Side-chain replacements in a minibinder against GldH

The target is the gliding motility-associated lipoprotein GldH from Porphyromonas.

Target sequence: MRRIPRQVHRLLLLLLFLTLAMGCRGAREEGTYYAFQELTDGVWKQNMAVRFQLLFTSRASLHQIQIALRMDNRMEQMNLSLKAELQRNGYTYYTDTLRFHLADQPERWLRPGVLFHEYQAGLARALKMPYTGLFELRLTTLDERPLTGITAVGLRMKERP

Starting binder sequence: GEKARLKRYLRQLDDETLEVKFAAGREAVARGEVPPERYGKQAIVIHFIYNILHGRAEARGDERTMRTLSRQHEASLSRLAPLIQAAEEAAQ

The predicted pose of the binder on its target:
């Protein structure tokens, strides 16, 4: 009459199968690195650098680097700009200005697994490093006022042969 | 190569084993117990384990774990970076 444990087990097995299938599809592509950093109180002050330590393991490889921004509902600007500097020992090996168009993107940052896809700007398409090892990427805002509503900054680096 | 074999080996390990190795590697950095000749390899091992664990957390939608791993990884590499730099300068 009551309780059909076999039906519950079958549902659990189906959920497990679906989870395994989704997991296989979500495997991280070879040579891809992700990192992100949360900003305290969702504010990026003008004198604050967001820093990523990037490990380069090959001089022969070309690297694609993308920066992503997570926003909340406080962001008022439709555009912003960042200065990016890739540094080691106080020497800058690469610099660029990143421009972001923010329309239609803030809500996507609140969804699991969508850290780098909605507000992306390419720092480099095919960066080749003179040395292997650790370099520091420094990101600073070029806006005249503190940026409110940026809750996280993400980085994706993909190594290409 | 040696790095490719290491990466393949680590990818075969489950999360629990990788988390133990990740913690041990990070703790050695924090305590200053890594000898200078191993700074580079320490960074590579920490980076590989991080990338595997973070990718698995991403695949299951576990943002809390992803945030924790990112903080832990960045803290360790930030400590190693100046040490690697100093060791490279001393070798000149």
């Amino acid at each position: 009459m009551r309780r059909i444990p076999r039906q519950v087990h079958r549902l659990l097995l189906l959920l497990l199968f679906l989870t395994l299938a989704m997991g296989c599809r979500g495997a991280r592509e070879e040579g891809t690195y992700y990192a992100f950093q949360e900003l305290t109180d969702g504010v990026w002050k003008q004198n604050m650098a967001v820093r990523f330590q990037l490990l380069f393991t090959s001089r022969a490889s070309l690297h694609q680097i993308q920066i992503a921004l997570r926003m909340d509902n406080r962001m008022e600007q439709m555009n912003l700009s960042l200065k990016a500097e890739l540094q080691r020992n106080g020497y800058t090996y690469y610099t660029d200005t990143l421009r972001f168009h923010l329309a239609d993107q803030p809500e996507r940052w609140l969804r699991p697994g969508v850290l780098f896809h909605e507000y992306q700007a390419g720092l480099a398409r095919a960066l080749k490093m003179p040395y292997t090892g650790l370099f520091e990427l420094r990101l600073t805002t070029l806006d005249e006022r503190p940026l409110t509503g940026i809750t996280a900054v993400g980085l994706r680096m993909k190594e290409r042969p | 190569g040696e790095k490719a074999r290491l990466k393949r080996y680590l990818r075969q390990l489950d999360d629990e084993t990788l988390e133990v190795k990740f913690a041990a590697g990070r703790e050695a950095v924090a305590r200053g117990e890594v000898p200078p000749e191993r700074y580079g390899k320490q960074a590579i091992v920490i980076h590989f384990i991080y990338n595997i664990l973070h990718g698995r957390a991403e695949a299951r939608g576990d943002e809390r774990t992803m945030r924790t791993l990112s903080r832990q990884h960045e803290a360790s590499l930030s400590r190693l970076a100046p040490l690697i730099q100093a060791a490279e300068e001393a070798a000149q």

All structures and effects described here come from a prediction model, not from measurement, and real binding may differ.

1. Lys3Gly, in the binder's first helix, is predicted to be neutral. The lysine only grazes target Thr57, and glycine makes no lasting contact. Binder Arg67 also loses its packing on target Phe36, and binder Leu77 and Ala81 theirs on target Leu134, at no evident cost. The starting design remains the parent, the best design so far, on which the next candidate is built.

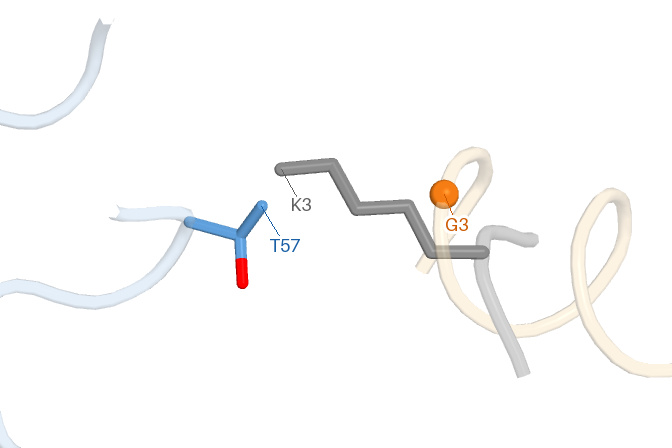
Lys3Gly beside target Thr57, with the old side chain in gray, the new one in orange and target residues in blue. These views use one predicted model apiece and draw its polar contacts as dashes; only those that persist from model to model count as bonds in the text.

2. With Gly25Leu and Glu74Gln together, computed binding goes up. Position 25, in helix 2, stays clear of the target. In helix 4, Gln74 keeps the glutamate's packing on target Phe52 and Gln53 and its hydrogen bond to the Gln53 backbone, and adds a hydrogen bond to target Tyr33. Binder Ser70 also gains one to the backbone of target Phe36. An amide, able to donate as well as accept, may suit this site, although the two replacements cannot be credited separately. This candidate becomes the parent.

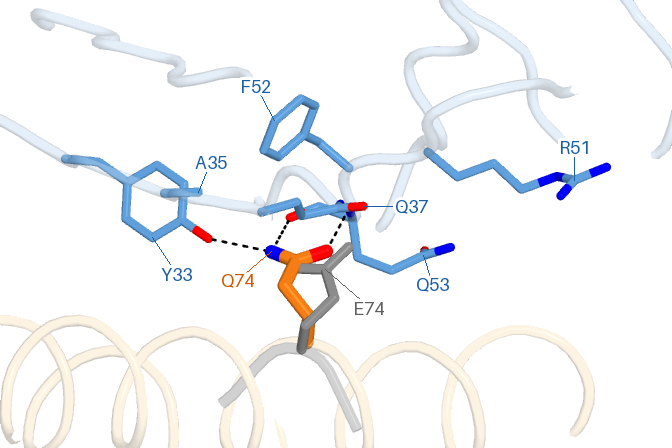
Glu74Gln among target Tyr33, Phe52 and Gln53.

3. Lys3Leu leaves the score essentially unchanged. In this parent the lysine hydrogen-bonds to the backbone of target Thr57. Leucine gives up that bond, and binder His54 stops packing against target Arg28. Since glycine is also tolerated, position 3 seems to contribute little. The parent stays.

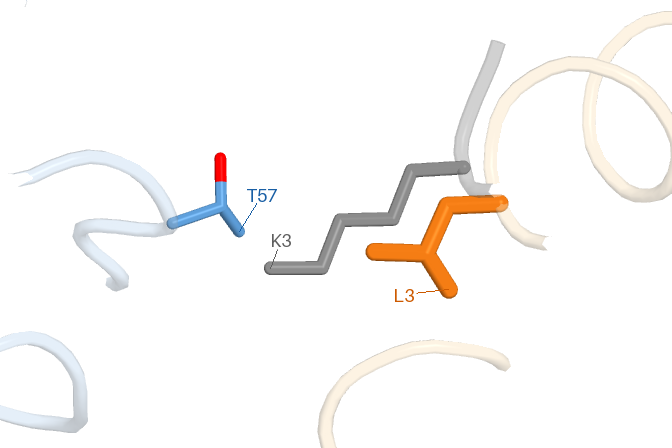
Lys3Leu next to target Thr57.

4. Ala43Tyr and Gly55Tyr, both in helix 3, are together predicted to weaken binding. The small original residues hardly reach the target. Tyr43 now lies against target Tyr33, Gln53 and Leu55, with hydrogen bonds to the backbone of the latter two, while Tyr55 meets target Arg25, Arg28 and Glu29. However, the binder moves, and among other changes its Lys7 loses a salt bridge to target Glu30 and its His47 leaves target Leu55. The bulky rings may gain their contacts at the expense of the overall fit. Neither is kept.

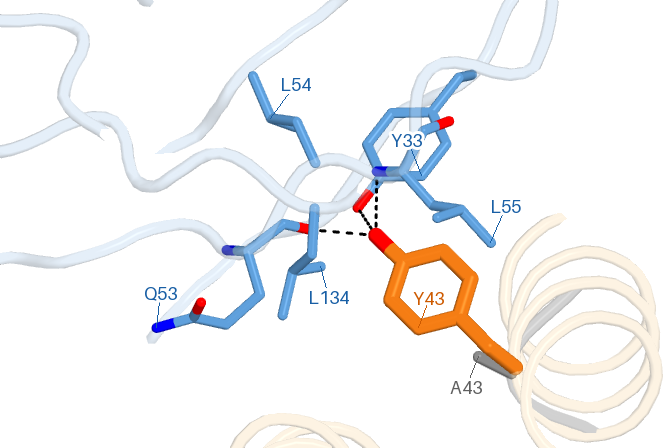
Ala43Tyr near target Tyr33, Gln53 and Leu55, with the old binder superimposed on the new pose.

5. The candidate carrying Ile84Gln is superior by the score. Both side chains, late in helix 4, merely brush target Leu134, so the local contacts do not explain the gain. The binder does settle into a different position on the target. Gln84 is carried forward in the new parent.

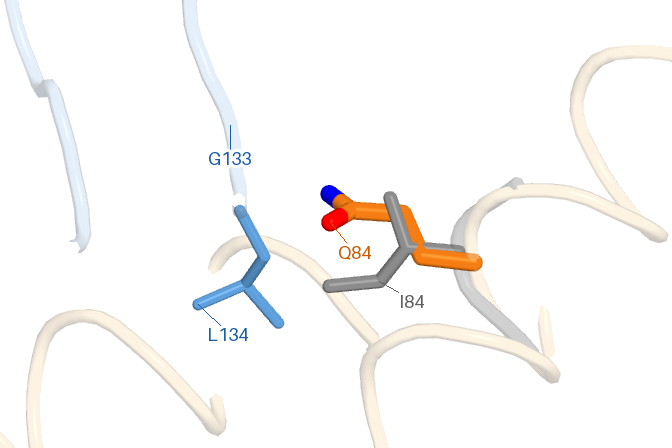
Ile84Gln by target Gly133 and Leu134, with the old binder overlaid on the new pose.

6. Combining Tyr9Gln and Glu89Asn has no clear effect on computed binding. Binder position 9 makes no stable contact with either side chain. At binder position 89, asparagine turns a faint contact with the target's own Asn89 into a hydrogen bond, and the pose changes. An added bond at the edge of an interface need not bring a net benefit. The parent is retained.

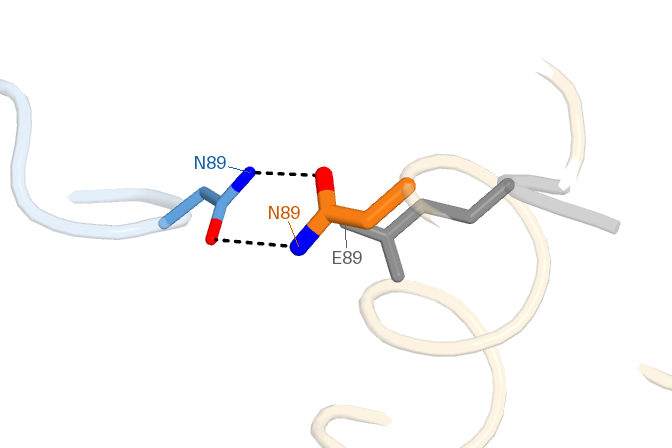
Glu89Asn opposite target Asn89.

7. Gln12Ser is predicted to be neutral. Neither side chain at this helix 1 position engages the target, which fits the outcome even though the binder shifts. The replacement is not kept.

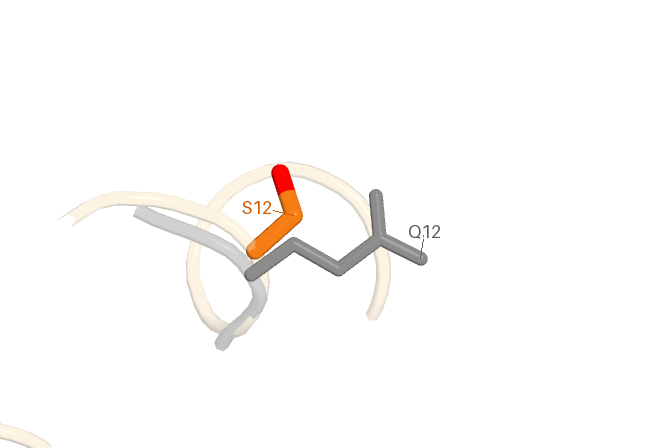
Gln12Ser, with the old binder overlaid on the new pose and no target residue near enough to draw.

8. Ala24Val with Ser70Lys is predicted to be strongly deleterious. The model no longer places the binder with confidence, so no new contacts can be described. In the parent, Ala24 is away from the interface, while Ser70 hydrogen-bonds to the backbone of target Phe36. A long lysine may not fit where serine approaches the strand so closely, but valine could also disturb the binder's helix 2. Both are discarded.

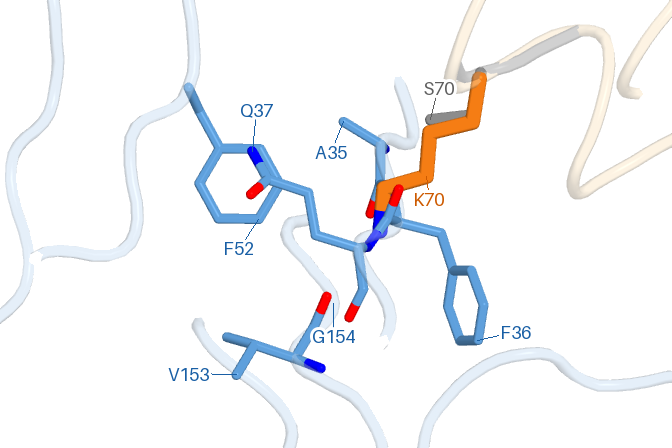
Ser70Lys near target Ala35, Phe36, Gln37 and Phe52, with the candidate superimposed on the parent's pose.

9. Computed binding goes down sharply with Asn51Glu. In the parent, this helix 3 asparagine sits lightly against target Thr32 and Tyr33. Glutamate only skims target Glu29, Gly31 and Thr32, and the binder is displaced. A longer, charged side chain may be hard to accommodate here, particularly near an acidic target residue. Asn51 stays.

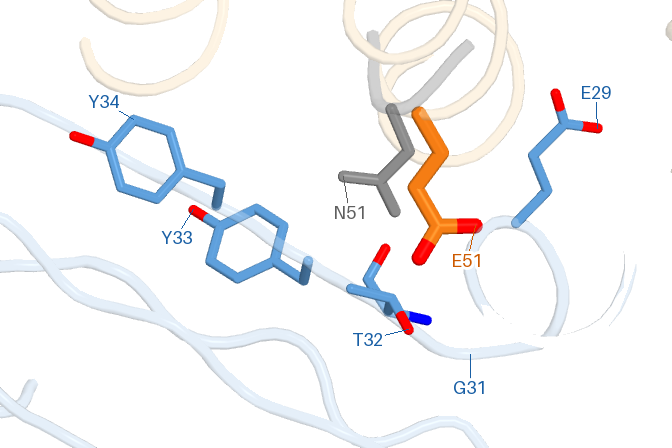
Asn51Glu near target Glu29, Gly31, Thr32 and Tyr33.

10. Tyr50Leu makes the candidate far inferior by the score. The tyrosine, in helix 3, packs against target Tyr33 and hydrogen-bonds to the backbone of target Tyr34. Leucine has neither ring nor hydroxyl and holds no contact. The pose changes, and binder His73 loses its hydrogen bond to target Tyr33. Hydrophobicity alone appears insufficient, and the parent keeps its tyrosine.

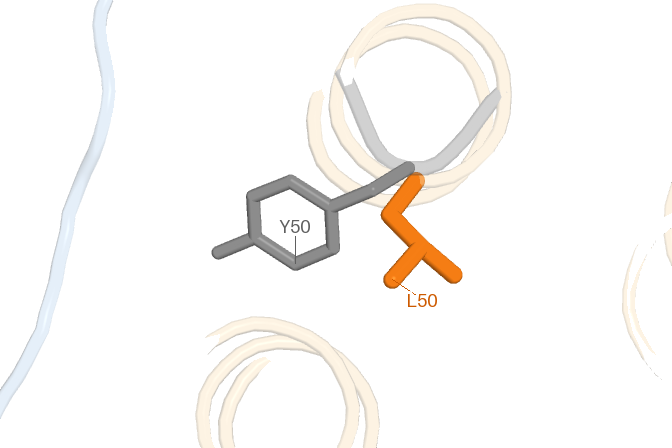
Tyr50Leu, with the old binder superimposed on the new pose and no target residue within drawing range.

11. Lys41Tyr is predicted to weaken binding. Neither residue at this helix 3 position makes a persistent target contact, so direct interactions offer no explanation. The binder does move, suggesting an indirect effect. The parent is unchanged.

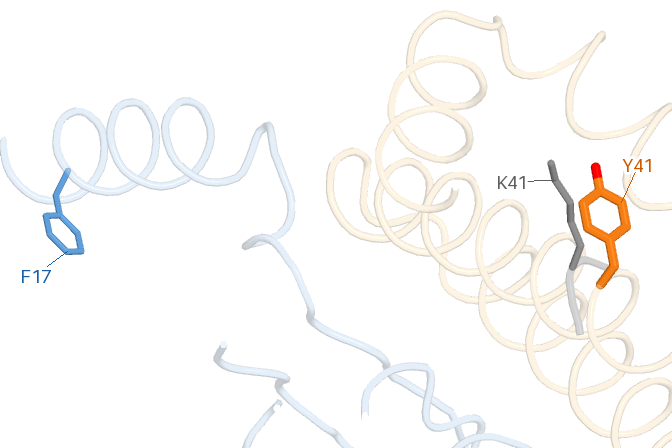
Lys41Tyr with target Phe17.

12. With Asn51Lys, computed binding goes down. Lysine packs against target Gly31 and Tyr33, whereas asparagine only brushes Thr32 and Tyr33, but the pose is again altered. Because both charges fare worse than asparagine, the position probably prefers a short, neutral side chain. Lysine is not adopted.

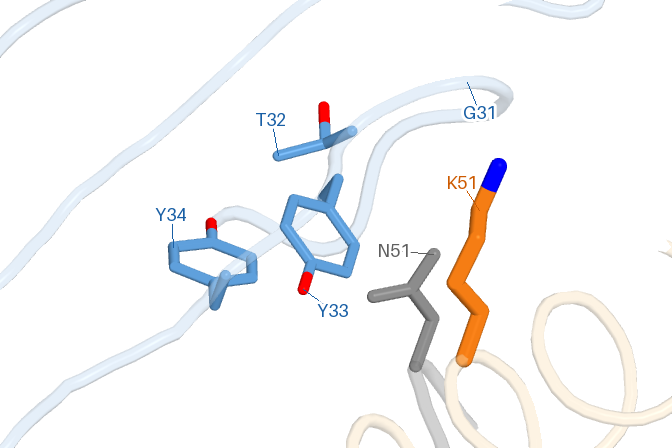
Asn51Lys alongside target Gly31, Thr32, Tyr33 and Tyr34.

13. Tyr50Glu and Glu58Asp together are predicted to weaken binding greatly. Glu50 barely reaches target Tyr33 and Tyr34, losing the tyrosine's packing and backbone bond, and the shorter Asp58 gives up a faint contact with target Tyr34. Binder Asn51 gains a hydrogen bond to the backbone of target Thr32, evidently too little to compensate. Given the leucine result, losing Tyr50 is the likelier cause, although this pair does not isolate it. The parent stands.

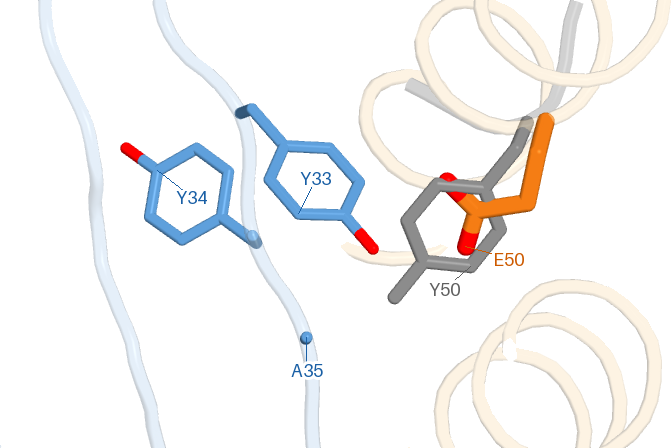
Tyr50Glu facing target Tyr33, Tyr34 and Ala35.

14. The pair Glu58Lys and Arg67Glu is inferior by the score. Lys58 packs against target Tyr34, which the glutamate scarcely touches. In helix 4, Arg67 rests on target Phe36 and forms a salt bridge with target Glu38, despite lying near target Arg70. Glu67 loses both interactions and brings a negative charge close to Glu38, and the binder shifts. Turning attraction into repulsion is a plausible cause, though Lys58 may contribute. Neither replacement goes forward.

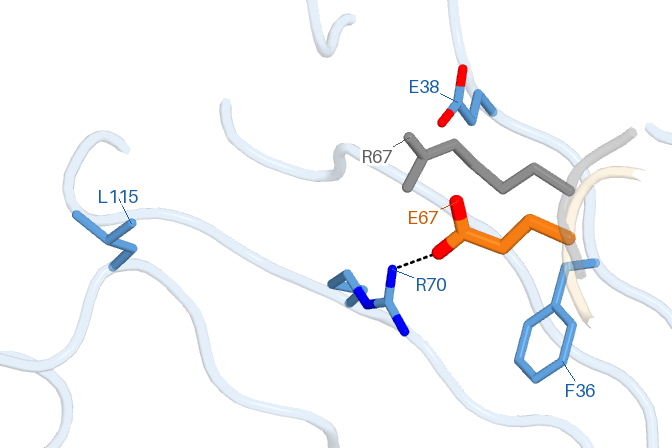
Arg67Glu among target Phe36, Glu38 and Arg70.

15. Gln85Ala is predicted to be deleterious. The glutamine, near the end of helix 4, packs against target Asn89, which alanine can hardly reach. Side-chain length seems useful in holding this edge of the interface, and Gln85 is retained.

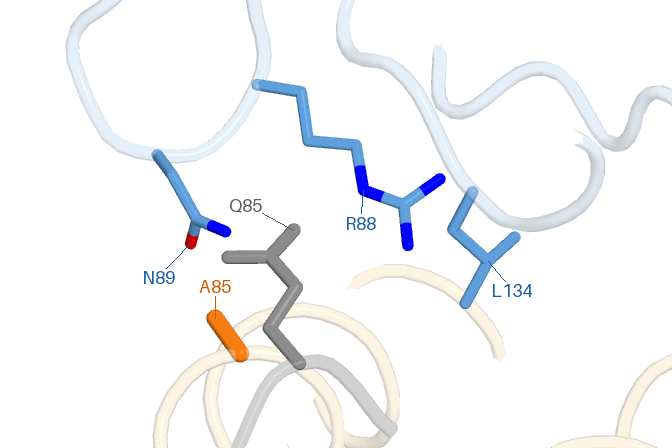
Gln85Ala near target Arg88, Asn89 and Leu134.

16. His47Val is predicted to strengthen binding. Valine packs against target Tyr33 and Leu55, just as histidine does. Along the same helix, binder Ile44 now also packs on target Leu55, and binder Asn51 hydrogen-bonds to target Arg28 and the Thr32 backbone. A compact nonpolar side chain probably suits this hydrophobic patch and lets helix 3 sit more snugly. This candidate becomes the parent.

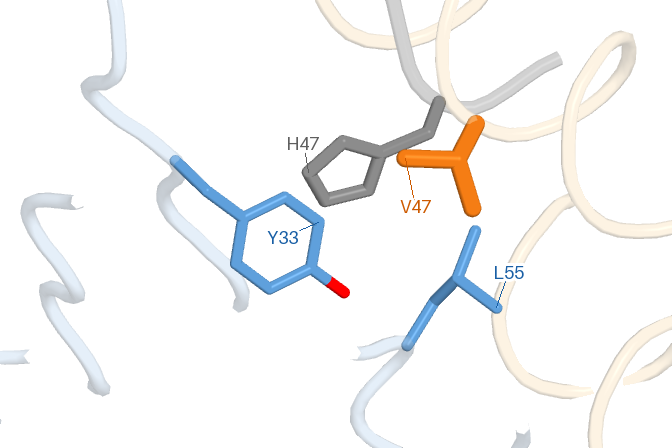
His47Val against target Tyr33 and Leu55.

17. With His73Lys and Leu80Tyr, both in helix 4, computed binding falls steeply. Lys73 preserves the histidine's packing and hydrogen bond with target Tyr33, and position 80 still just grazes target Leu134. Binder Ile44 and Gln84 gain contacts with target Thr57 and Leu134, respectively, but other binder-target pairs break: the Lys7-Glu30 salt bridge, the Tyr50-Tyr33 packing and the Asn51-Arg28 hydrogen bond. These losses may explain the drop, though they cannot be assigned to either replacement. The parent is kept.

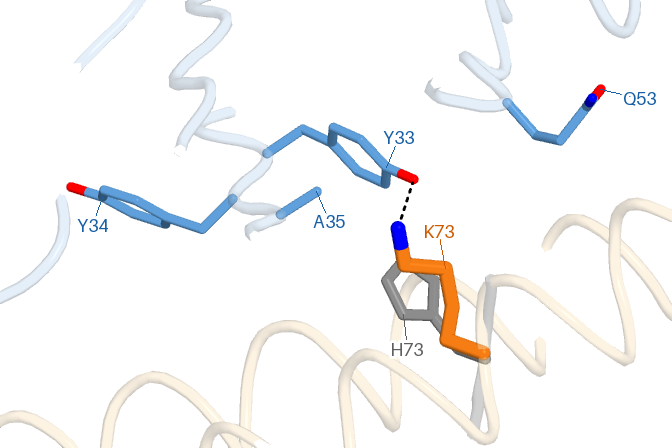
His73Lys beside target Tyr33, Tyr34, Ala35 and Gln53.

The best design is candidate 16, which carries Gly25Leu, His47Val, Glu74Gln and Ile84Gln. It is far superior to the starting design by the score, and its interface is predicted with confidence.

Final binder sequence: GEKARLKRYLRQLDDETLEVKFAALREAVARGEVPPERYGKQAIVIVFIYNILHGRAEARGDERTMRTLSRQHQASLSRLAPLQQAAEEAAQ

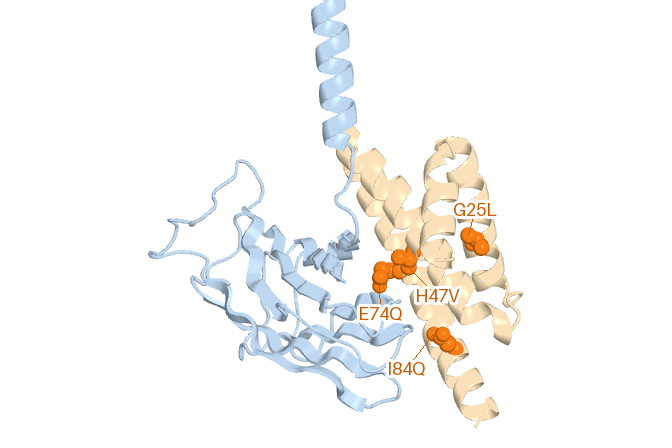
The whole final complex, with the target in pale blue, the binder in pale orange and side chains that differ from the start as orange spheres.

The predictions favor a binder whose helices 3 and 4 surround target Tyr33 and hydrogen-bond to the nearby strand backbone. In helix 3, they favor tyrosine at 50 for its ring and hydroxyl, a compact hydrophobic residue at 47 against target Tyr33 and Leu55, and a short neutral amide at 51. In helix 4, the preferred arrangement has serine at 70, histidine at 73 and glutamine at 74, although each is tested only in a paired replacement. Glutamine is also favored at 84, for unclear reasons, and at 85, where it reaches target Asn89.

Complementary charges frame this core in the modelled complex: binder Lys7 and Arg11 meet target Glu30, binder Glu58 meets target Arg28, binder Arg67 meets target Glu38, and binder Glu88 meets target Arg88. Binder positions 3, 9, 12 and 89 appear tolerant. The predictions argue against removing Tyr50, placing a long charged residue at 51, shortening Gln85 or putting tyrosine at 41 and, less certainly, against an acid at 67 or added bulk at 43, 55 and 70.